# Side-chain requirements for a nanobody against a Cytophagales restriction endonuclease

The site considered here, on a restriction endonuclease from Cytophagales (possibly a single domain of it), poses a problem of mixed chemistry. Helical leucine, isoleucine and methionine side chains lie among charged and amide groups, beside a largely polar loop. A binder must cover the nonpolar surface while compensating the polar groups for the water they lose.

Target sequence: MLAETRSKISYEDVLANVIENIKKQGYENIRADLSDYEAPHQLTGKTNDINFTPDVTAEKNEGKAYFEISTKMDQPNELINKWKLLEMLAQMKNGKFQIFVPHGHMKFTQELIKDHNINAELVKL

Starting nanobody (VHH): QLQLVESGGGLVQAGGSMRLSCAASRNIDFMIMGWHRQAPGKQRELVAKILGDFTAYADSVKGRFTISRDNTKNTVYLQMNSLKVEDTAVYYCAAEDLDTHMRYWGQGTQVTVSS

Computed backbone of the complex, before any changes:
């Protein structure tokens, strides 16, 4: 039995789903790379050449939260470092770090956060 | 290979302060540096970590402990204030390389807080 080929869900479609979800969670001041939103702030380290942009940022109760979309990839080193930074920033900002996982990507995501000791809440899409 | 050497531990009265140092044998610019501790009969736990200017702390030490770094000396510090008997532990310096994700541990330094 051949696996059914599904339409590739575009990044923008996944972003829209994430935004709808976090609005229901009560987040405001949402930033995302979509035409109706301001882009998220780029994160730049002063003492190392770290340069990352989160998929989505938002605010709630004076805390800042970071939201990421996990899709399978072959060379996840940059993603691992990004998620480690976002975990630290969320704690610093008294907020949350959530990883949204589209269908078919949960095993990849669970293994990555386990193997690299990343503390994040996973949200199925 | 990275070597980490902790210093600054010892005996201190409750309410007192102590500063731990961790000297690295090479550049730490692209490493997550941190402090862990292990009390007798307990598992090792994270105390604080630092990457560049970004820091994170265990809830039990927030507001009392401060992690910092001096990259010109390849050294990480843990300033511990308002010490409690519960802070008694062996404190370990740790590093994680951002490129290889290899983890390195120091030998530890004893901190004993007496009442």
């Amino acid at each position: 039995m051949l696996a059914e080929t599904r339409s590739k869900i575009s990044y923008e479609d996944v972003l829209a789903n994430v935004i709808e979800n976090i609005k229901k969670q009560g987040y405001e001041n949402i930033r995302a790379d979509l035409s109706d939103y301001e882009a998220p702030h780029q994160l730049t380290g002063k003492t190392n050449d770290i340069n990352f942009t989160p998929d989505v940022t938002a605010e709630k109760n004076e805390g800042k939260a970071y939201f990421e979309i996990s899709t399978k990839m072959d060379q996840p080193n940059e993603l691992i470092n990004k998620w480690k930074l976002l975990e630290m920033l969320a704690q610093m900002k008294n907020g949350k770090f959530q990883i949204f996982v589209p269908h078919g990507h949960m095993k990849f995501t669970q293994e990555l956060i386990k193997d690299h000791n990343i503390n994040a809440e996973l949200v199925k899409l | 290979q990275l070597q980490l050497v902790e210093s600054g531990g010892g005996l201190v009265q409750a309410g007192g302060s102590m500063r731990l140092s961790c000297a690295a044998s090479r550049n730490i610019d692209f490493m997550i540096m941190g402090w862990h501790r292990q009390a007798p009969g307990k598992q090792r736990e994270l105390v604080a970590k630092i990457l560049g200017d970004f820091t994170a702390y265990a809830d039990s030490v927030k507001g009392r402990f401060t992690i910092s770094r001096d990259n010109t000396k390849n050294t990480v510090y843990l300033q511990m204030n308002s010490l409690k008997v519960e802070d008694t532990a062996v404190y370990y310096c740790a590093a994680e390389d951002l490129d290889t994700h290899m983890r390195y541990w120091g030998q530890g330094t004893q901190v004993t807080v007496s009442s």

All structures and binding outcomes below are predicted, and none has been measured. Residues are numbered sequentially along each chain, not by an antibody scheme. Each round makes replacements in the template, meaning the best design so far.

## 1. A56L, H101L and M102K

Together, A56L, H101L and M102K are predicted to be strongly deleterious. In the template, binder A56 rests against target M88, binder H101 hydrogen-bonds to target N77, and binder M102 has no stable partner. The variant cannot be placed reliably on the target, and no single replacement can be blamed. The starting design remains the template.

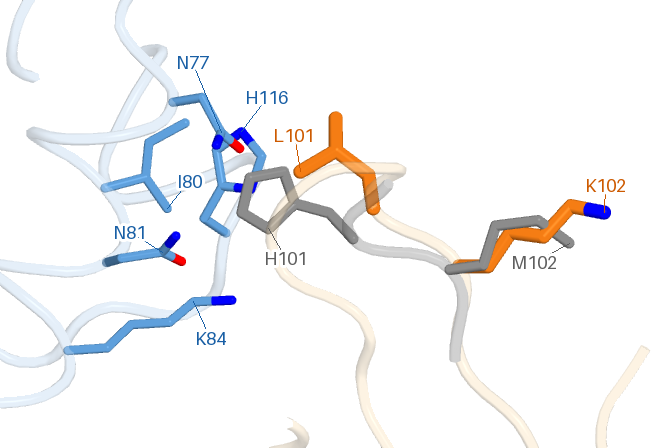
H101L and M102K overlaid on the template's pose, with old side chains gray, new ones orange, and target residues, including N77, I80 and H116, blue. In every panel, a dashed line is a polar contact in that particular model; the text goes by what most predictions agree on, which may be fewer bonds.

## 2. H101L

With H101L alone, computed binding falls sharply. This CDR3 histidine lies against target N77, I80 and H116 and hydrogen-bonds to N77. Leucine offers nonpolar bulk without the flat ring or its nitrogens, which may explain why no convincing complex emerges.

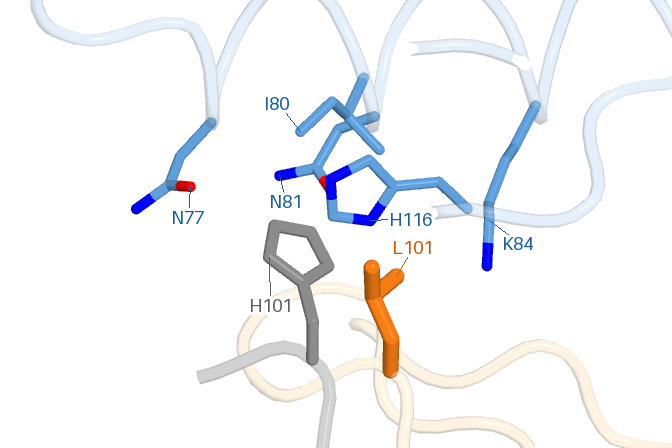
H101L beside target N77, I80, N81, K84 and H116.

## 3. T55I, A56L and L98F

Combining T55I, A56L and L98F makes the modelled interaction much weaker. Originally, binder T55 grazes target M88 and M92, binder A56 meets M88, and binder L98 contacts target N81 through packing and a backbone hydrogen bond. All three side chains grow, so crowding is plausible, but the variant has no dependable geometry in which to check this.

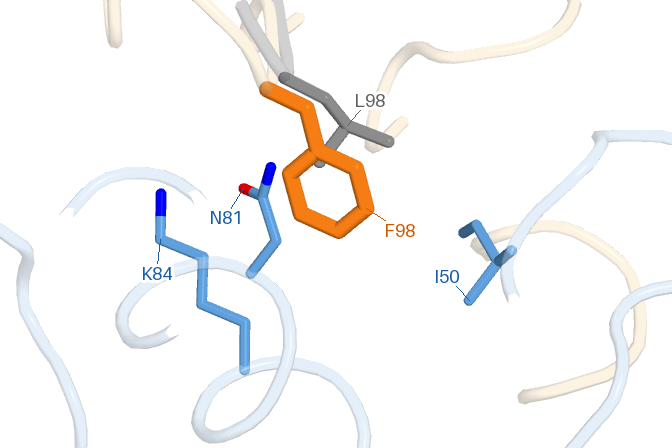
L98F overlaid on the template's pose, near target I50, N81 and K84.

## 4. D99S

D99S is predicted to be deleterious. The CDR3 aspartate only brushes target N77, yet with serine the nanobody's placement becomes uncertain. So marginal a contact does not explain the loss.

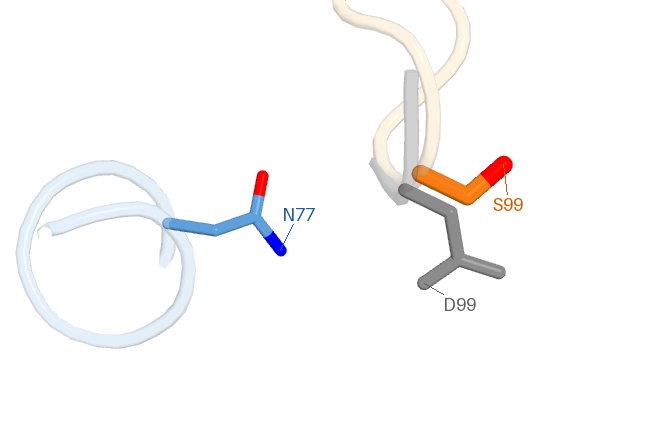
D99S beside target N77.

## 5. G52D

On making G52D, computed binding goes up. Glycine at this CDR2 position has no persistent contact, whereas aspartate lies against target G45 and K46, hydrogen-bonds to the backbone of K46 and T47, and forms a further hydrogen bond to T47. A carboxylate is a good acceptor for exposed backbone amides and probably anchors CDR2 to this loop. G52D enters the template.

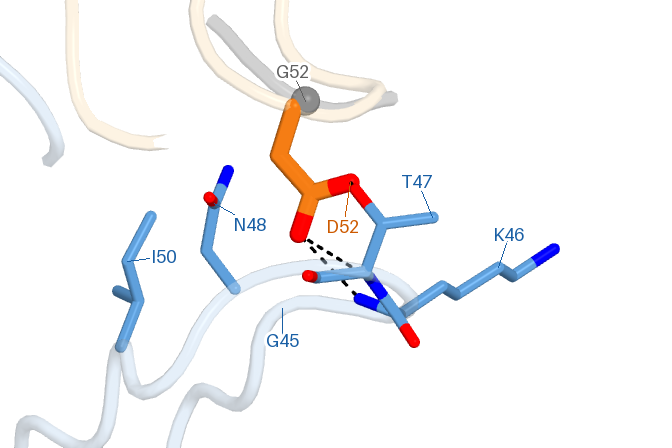
G52D beside target G45, K46, T47, N48 and I50.

## 6. M31V

M31V weakens the modelled interaction greatly and is not retained. Neither side chain at this CDR1 position steadily touches the target. Elsewhere, binder D53 loses its salt bridge to target K46, and binder F54 exchanges target M88 and M92 for T44 and G45. The effect appears indirect, perhaps a repacking that draws the phenylalanine partly off the helix.

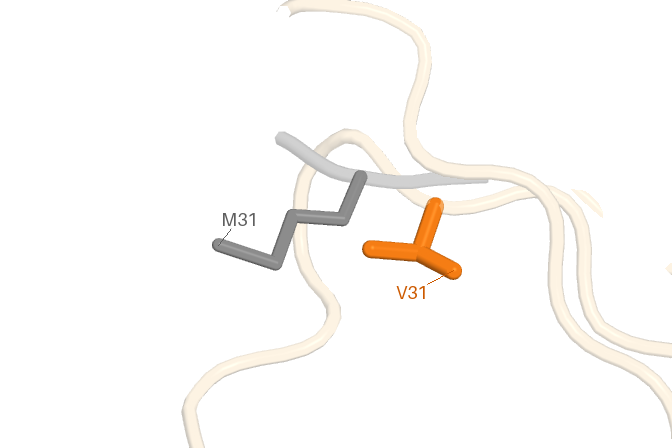
M31V, with no target residue close enough to be drawn.

## 7. F54L

The replacement F54L lowers computed binding. Leucine reaches the same target residues as phenylalanine: L85, M88, L89 and M92. Its neighbours shift, however, as binder L51 trades target I50 for L85, binder D52 leaves target G45, and binder A56 leaves target M88. The smaller side chain may loosen the fit of this version of CDR2, and the template keeps F54.

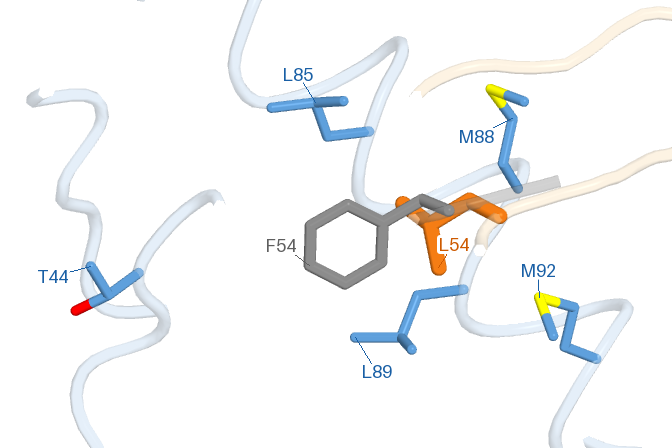
F54L among target T44, L85, M88, L89 and M92.

## 8. D52N

For D52N, the prediction is strongly deleterious. The aspartate's hydrogen bonds to target K46 and T47 give way to a complex with no well-defined arrangement. Asparagine is similar in size, but it lacks the charge and swaps one acceptor oxygen for a donor group, suggesting that the carboxylate itself suits this loop.

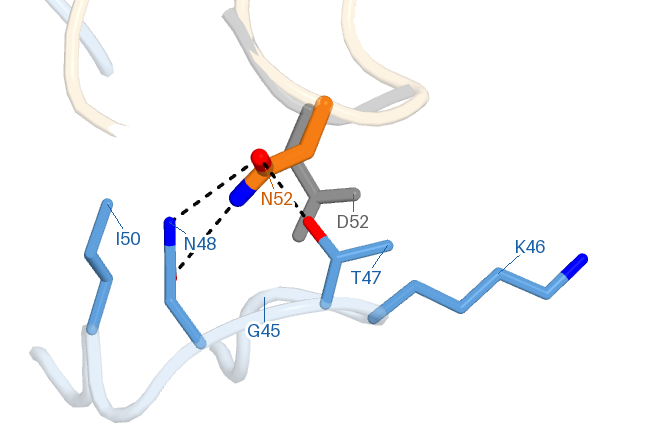
D52N beside target G45, K46, T47, N48 and I50.

## 9. I32P

I32P sends computed binding steeply down. In the template, this CDR1 isoleucine sits against target K84, while the proline variant finds no reliable binding mode. Proline removes a backbone amide hydrogen and restricts the chain, so it could disturb the local fold as well as the contact.

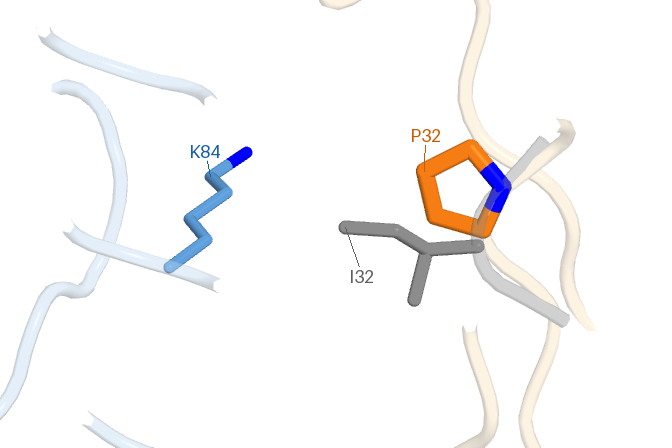
I32P overlaid on the template's pose, beside target K84.

## 10. I50M

The binder replacement I50M is predicted to be neutral. Both isoleucine and methionine only skim target M88, so exchanging these nonpolar residues seems to alter little at the interface. The template keeps isoleucine.

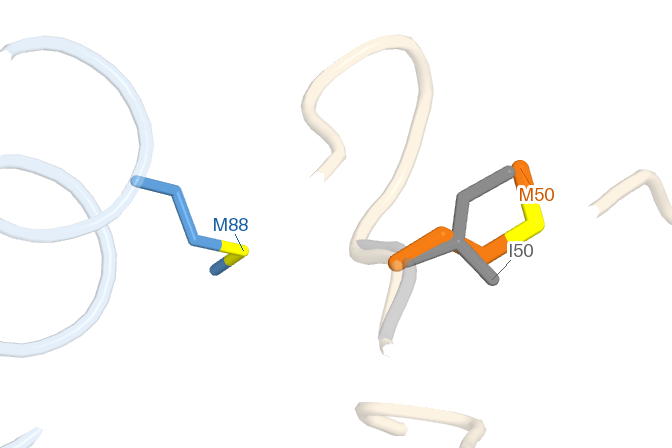
Binder I50M near target M88.

## 11. F54V, L98D and D99T

With F54V, L98D and D99T, the modelled interaction gets far weaker. No credible complex remains. Valine may be too short for the target patch from L85 to M92 that phenylalanine covers, and aspartate puts a charge where leucine meets target N81. Binder D99, whose replacement is unfavorable in round 4, also goes, and these effects cannot be separated.

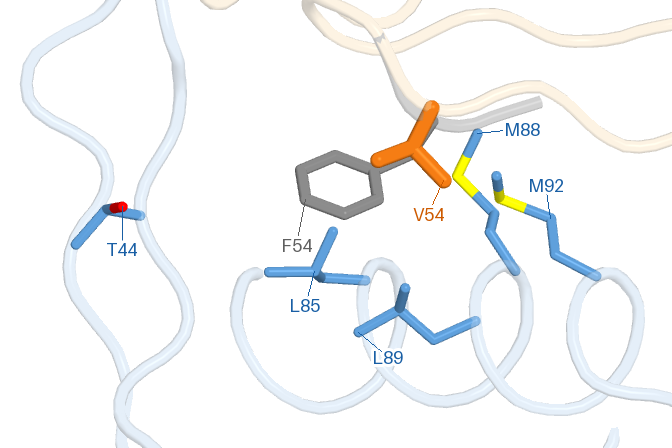
F54V overlaid on the template's pose, near target L85, M88, L89 and M92.

## 12. H101D

H101D is predicted to be highly deleterious. The histidine's contacts with target N77, I80 and H116 have no trustworthy counterpart in the variant. Since neither nonpolar leucine nor charged aspartate substitutes, the position probably depends on the imidazole's combination of shape and hydrogen bonding.

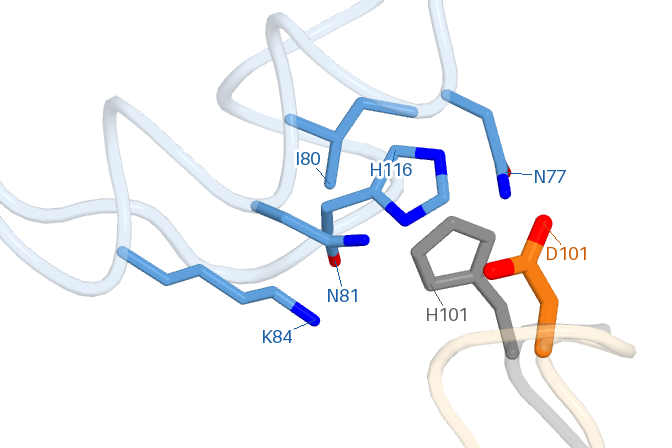
H101D overlaid on the template's pose, near target N77, I80 and H116.

## 13. F30I, F54L and A56L

F30I, F54L and A56L together leave computed binding about level. Binder position 30 stays peripheral, L54 keeps the phenylalanine's partners, and L56 extends from target M88 to E87 and Q91. Binder L51 again moves from target I50 to L85, while binder D52 and D53 lose packing against the target loop. The other two replacements apparently offset the cost of F54L, though their shares are unknown. None is adopted here.

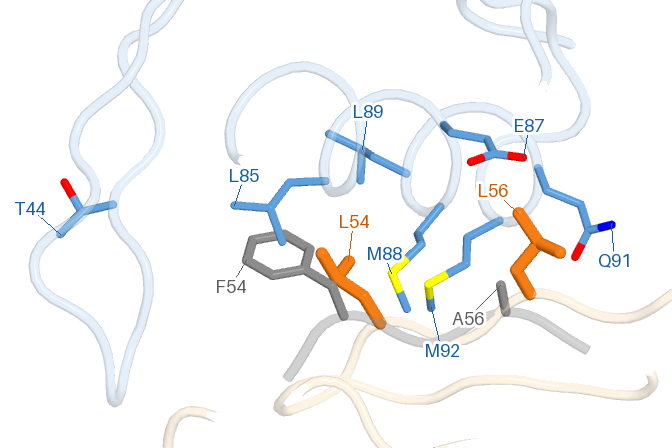
F54L and A56L near target L85, E87, M88, L89, Q91 and M92.

## 14. L51M, F54I and E96T

After L51M, F54I and E96T, computed binding drops markedly. In the template, binder L51 spans target I50 and M88, binder F54 covers the nonpolar helical patch, and binder E96 forms a salt bridge with target K84. Threonine cannot preserve that charge pair, but with two other changes and no secure placement, this is only one candidate cause.

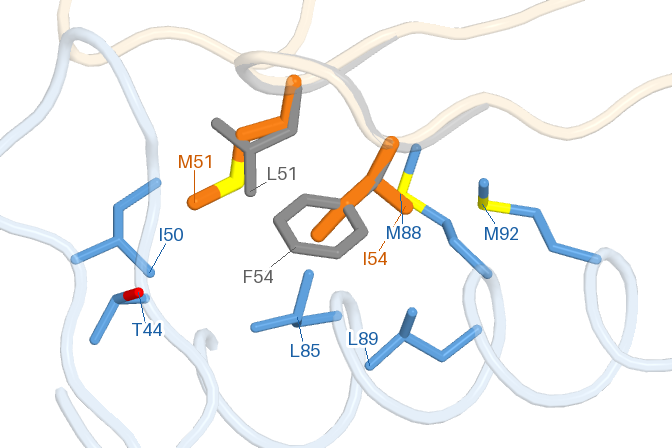
F54I and L51M overlaid on the template's pose, near target I50, L85, M88 and M92.

## 15. F30N, L51F and F54L

The set F30N, L51F and F54L is predicted to be strongly beneficial. Binder F51 retains target I50 and M88 and adds N48 and L85, while binder L54 still covers the helical patch. Binder N30 gives up the light contacts with target N48 and I50, and binder D52 loses its bond to the backbone of target T47.

The ring at position 51 plausibly fills the space between the target's loop and helix, with the smaller L54 making room, although no variant isolates this effect. All three replacements join G52D in the template.

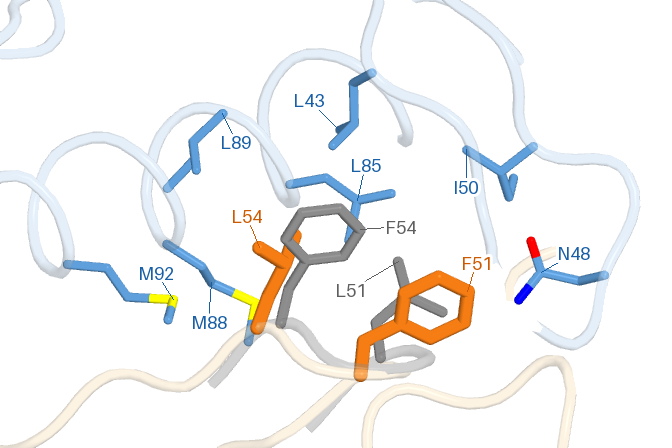
F54L and L51F among target L43, N48, I50, L85, M88, L89 and M92.

## 16. L98S

L98S makes the modelled interaction substantially weaker. Serine preserves the backbone hydrogen bond to target N81 but loses the packing against it, and binder F51 separates from target N48. The leucine's nonpolar bulk thus appears to matter beyond the backbone bond, and it stays.

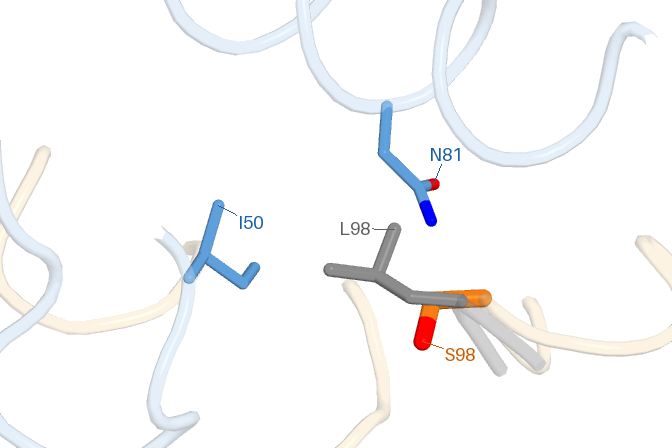
L98S near target I50 and N81.

## 17. A56L

On its own, A56L has a neutral predicted effect. Leucine adds target E87 and Q91 to alanine's contact with M88. Binder D29 also gains a backbone hydrogen bond to target N48, and binder L98 reaches target I50. The extra contacts bring no evident advantage, so alanine is kept.

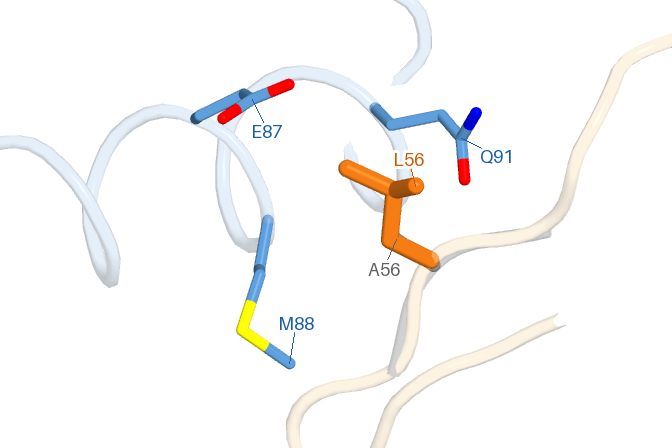
A56L beside target E87, M88 and Q91.

## 18. A56S

Computed binding is essentially unchanged by A56S. Serine maintains the contact with target M88 and hydrogen-bonds to target Q91, perhaps merely replacing bonds to water. The position seems tolerant of both polar and nonpolar groups, and the template is unaltered.

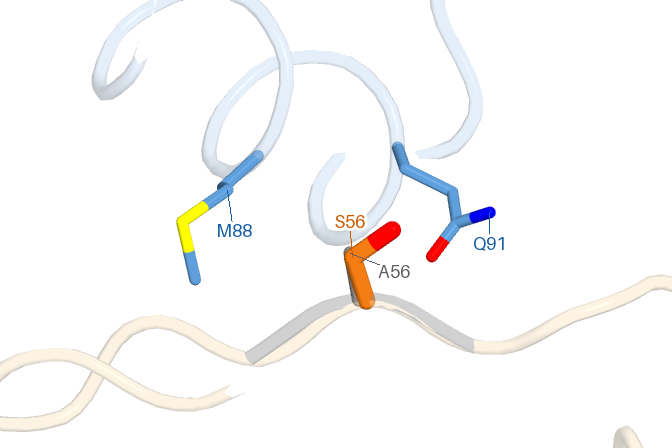
A56S beside target M88 and Q91.

## 19. M31V

In the present template, M31V is predicted to be beneficial and is retained. Position 31 still makes no steady target contact, but binder D29 gains a backbone hydrogen bond to target N48. That bond also appears in neutral round 17, so it is unlikely to be the whole explanation. The reversal from round 6 points to the changed residues at binder positions 30, 51 and 54, which may accommodate valine without displacing CDR2.

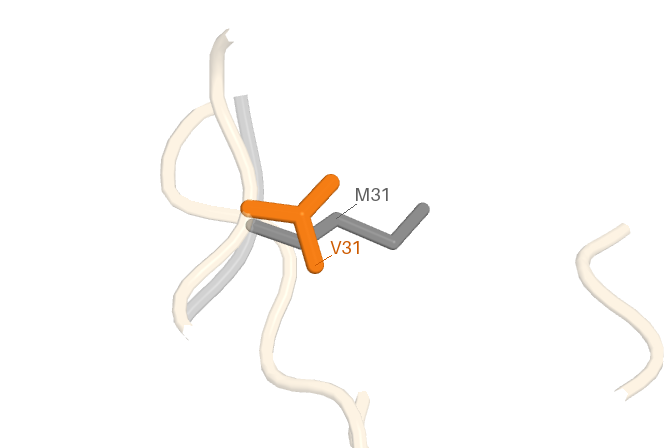
M31V, with no target residue within drawing range.

## What the predictions favor at this site

The best design carries F30N, M31V, L51F, G52D and F54L. Its interface is confidently modelled, and its predicted binding is much better than that of the starting nanobody.

Final sequence: QLQLVESGGGLVQAGGSMRLSCAASRNIDNVIMGWHRQAPGKQRELVAKIFDDLTAYADSVKGRFTISRDNTKNTVYLQMNSLKVEDTAVYYCAAEDLDTHMRYWGQGTQVTVSS

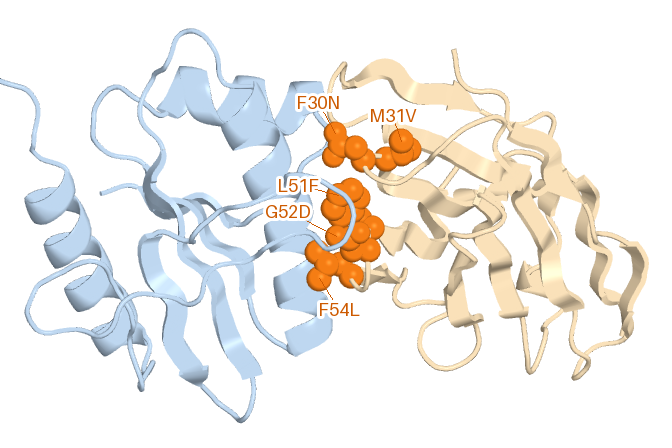
The whole final complex, with the target pale blue, the binder pale orange, and side chains that differ from the start as orange spheres.

The predictions favor a hydrophobic CDR2 over target L85, M88, L89 and M92, best supplied here by binder F51 paired with L54, the ring also reaching target N48 and I50. Next to it they favor a carboxylate at binder position 52, hydrogen-bonded in the final model to target N48 and the backbone of K46. In CDR3 they favor histidine at 101 against target N77, I80 and H116, and leucine at 98 against target N81. Binder I32 lies on target K84 and L85, and salt bridges join binder E96 to target K84 and binder K49 to target E87, although neither bridge is tested alone.

The models argue against asparagine at binder position 52, proline at 32, serine at 98 or 99, and leucine or aspartate at 101. Added contacts at position 56 bring no predicted gain by themselves. M31V and F54L must be judged with their neighbours, since each lowers computed binding in an earlier template and yet belongs to the best design.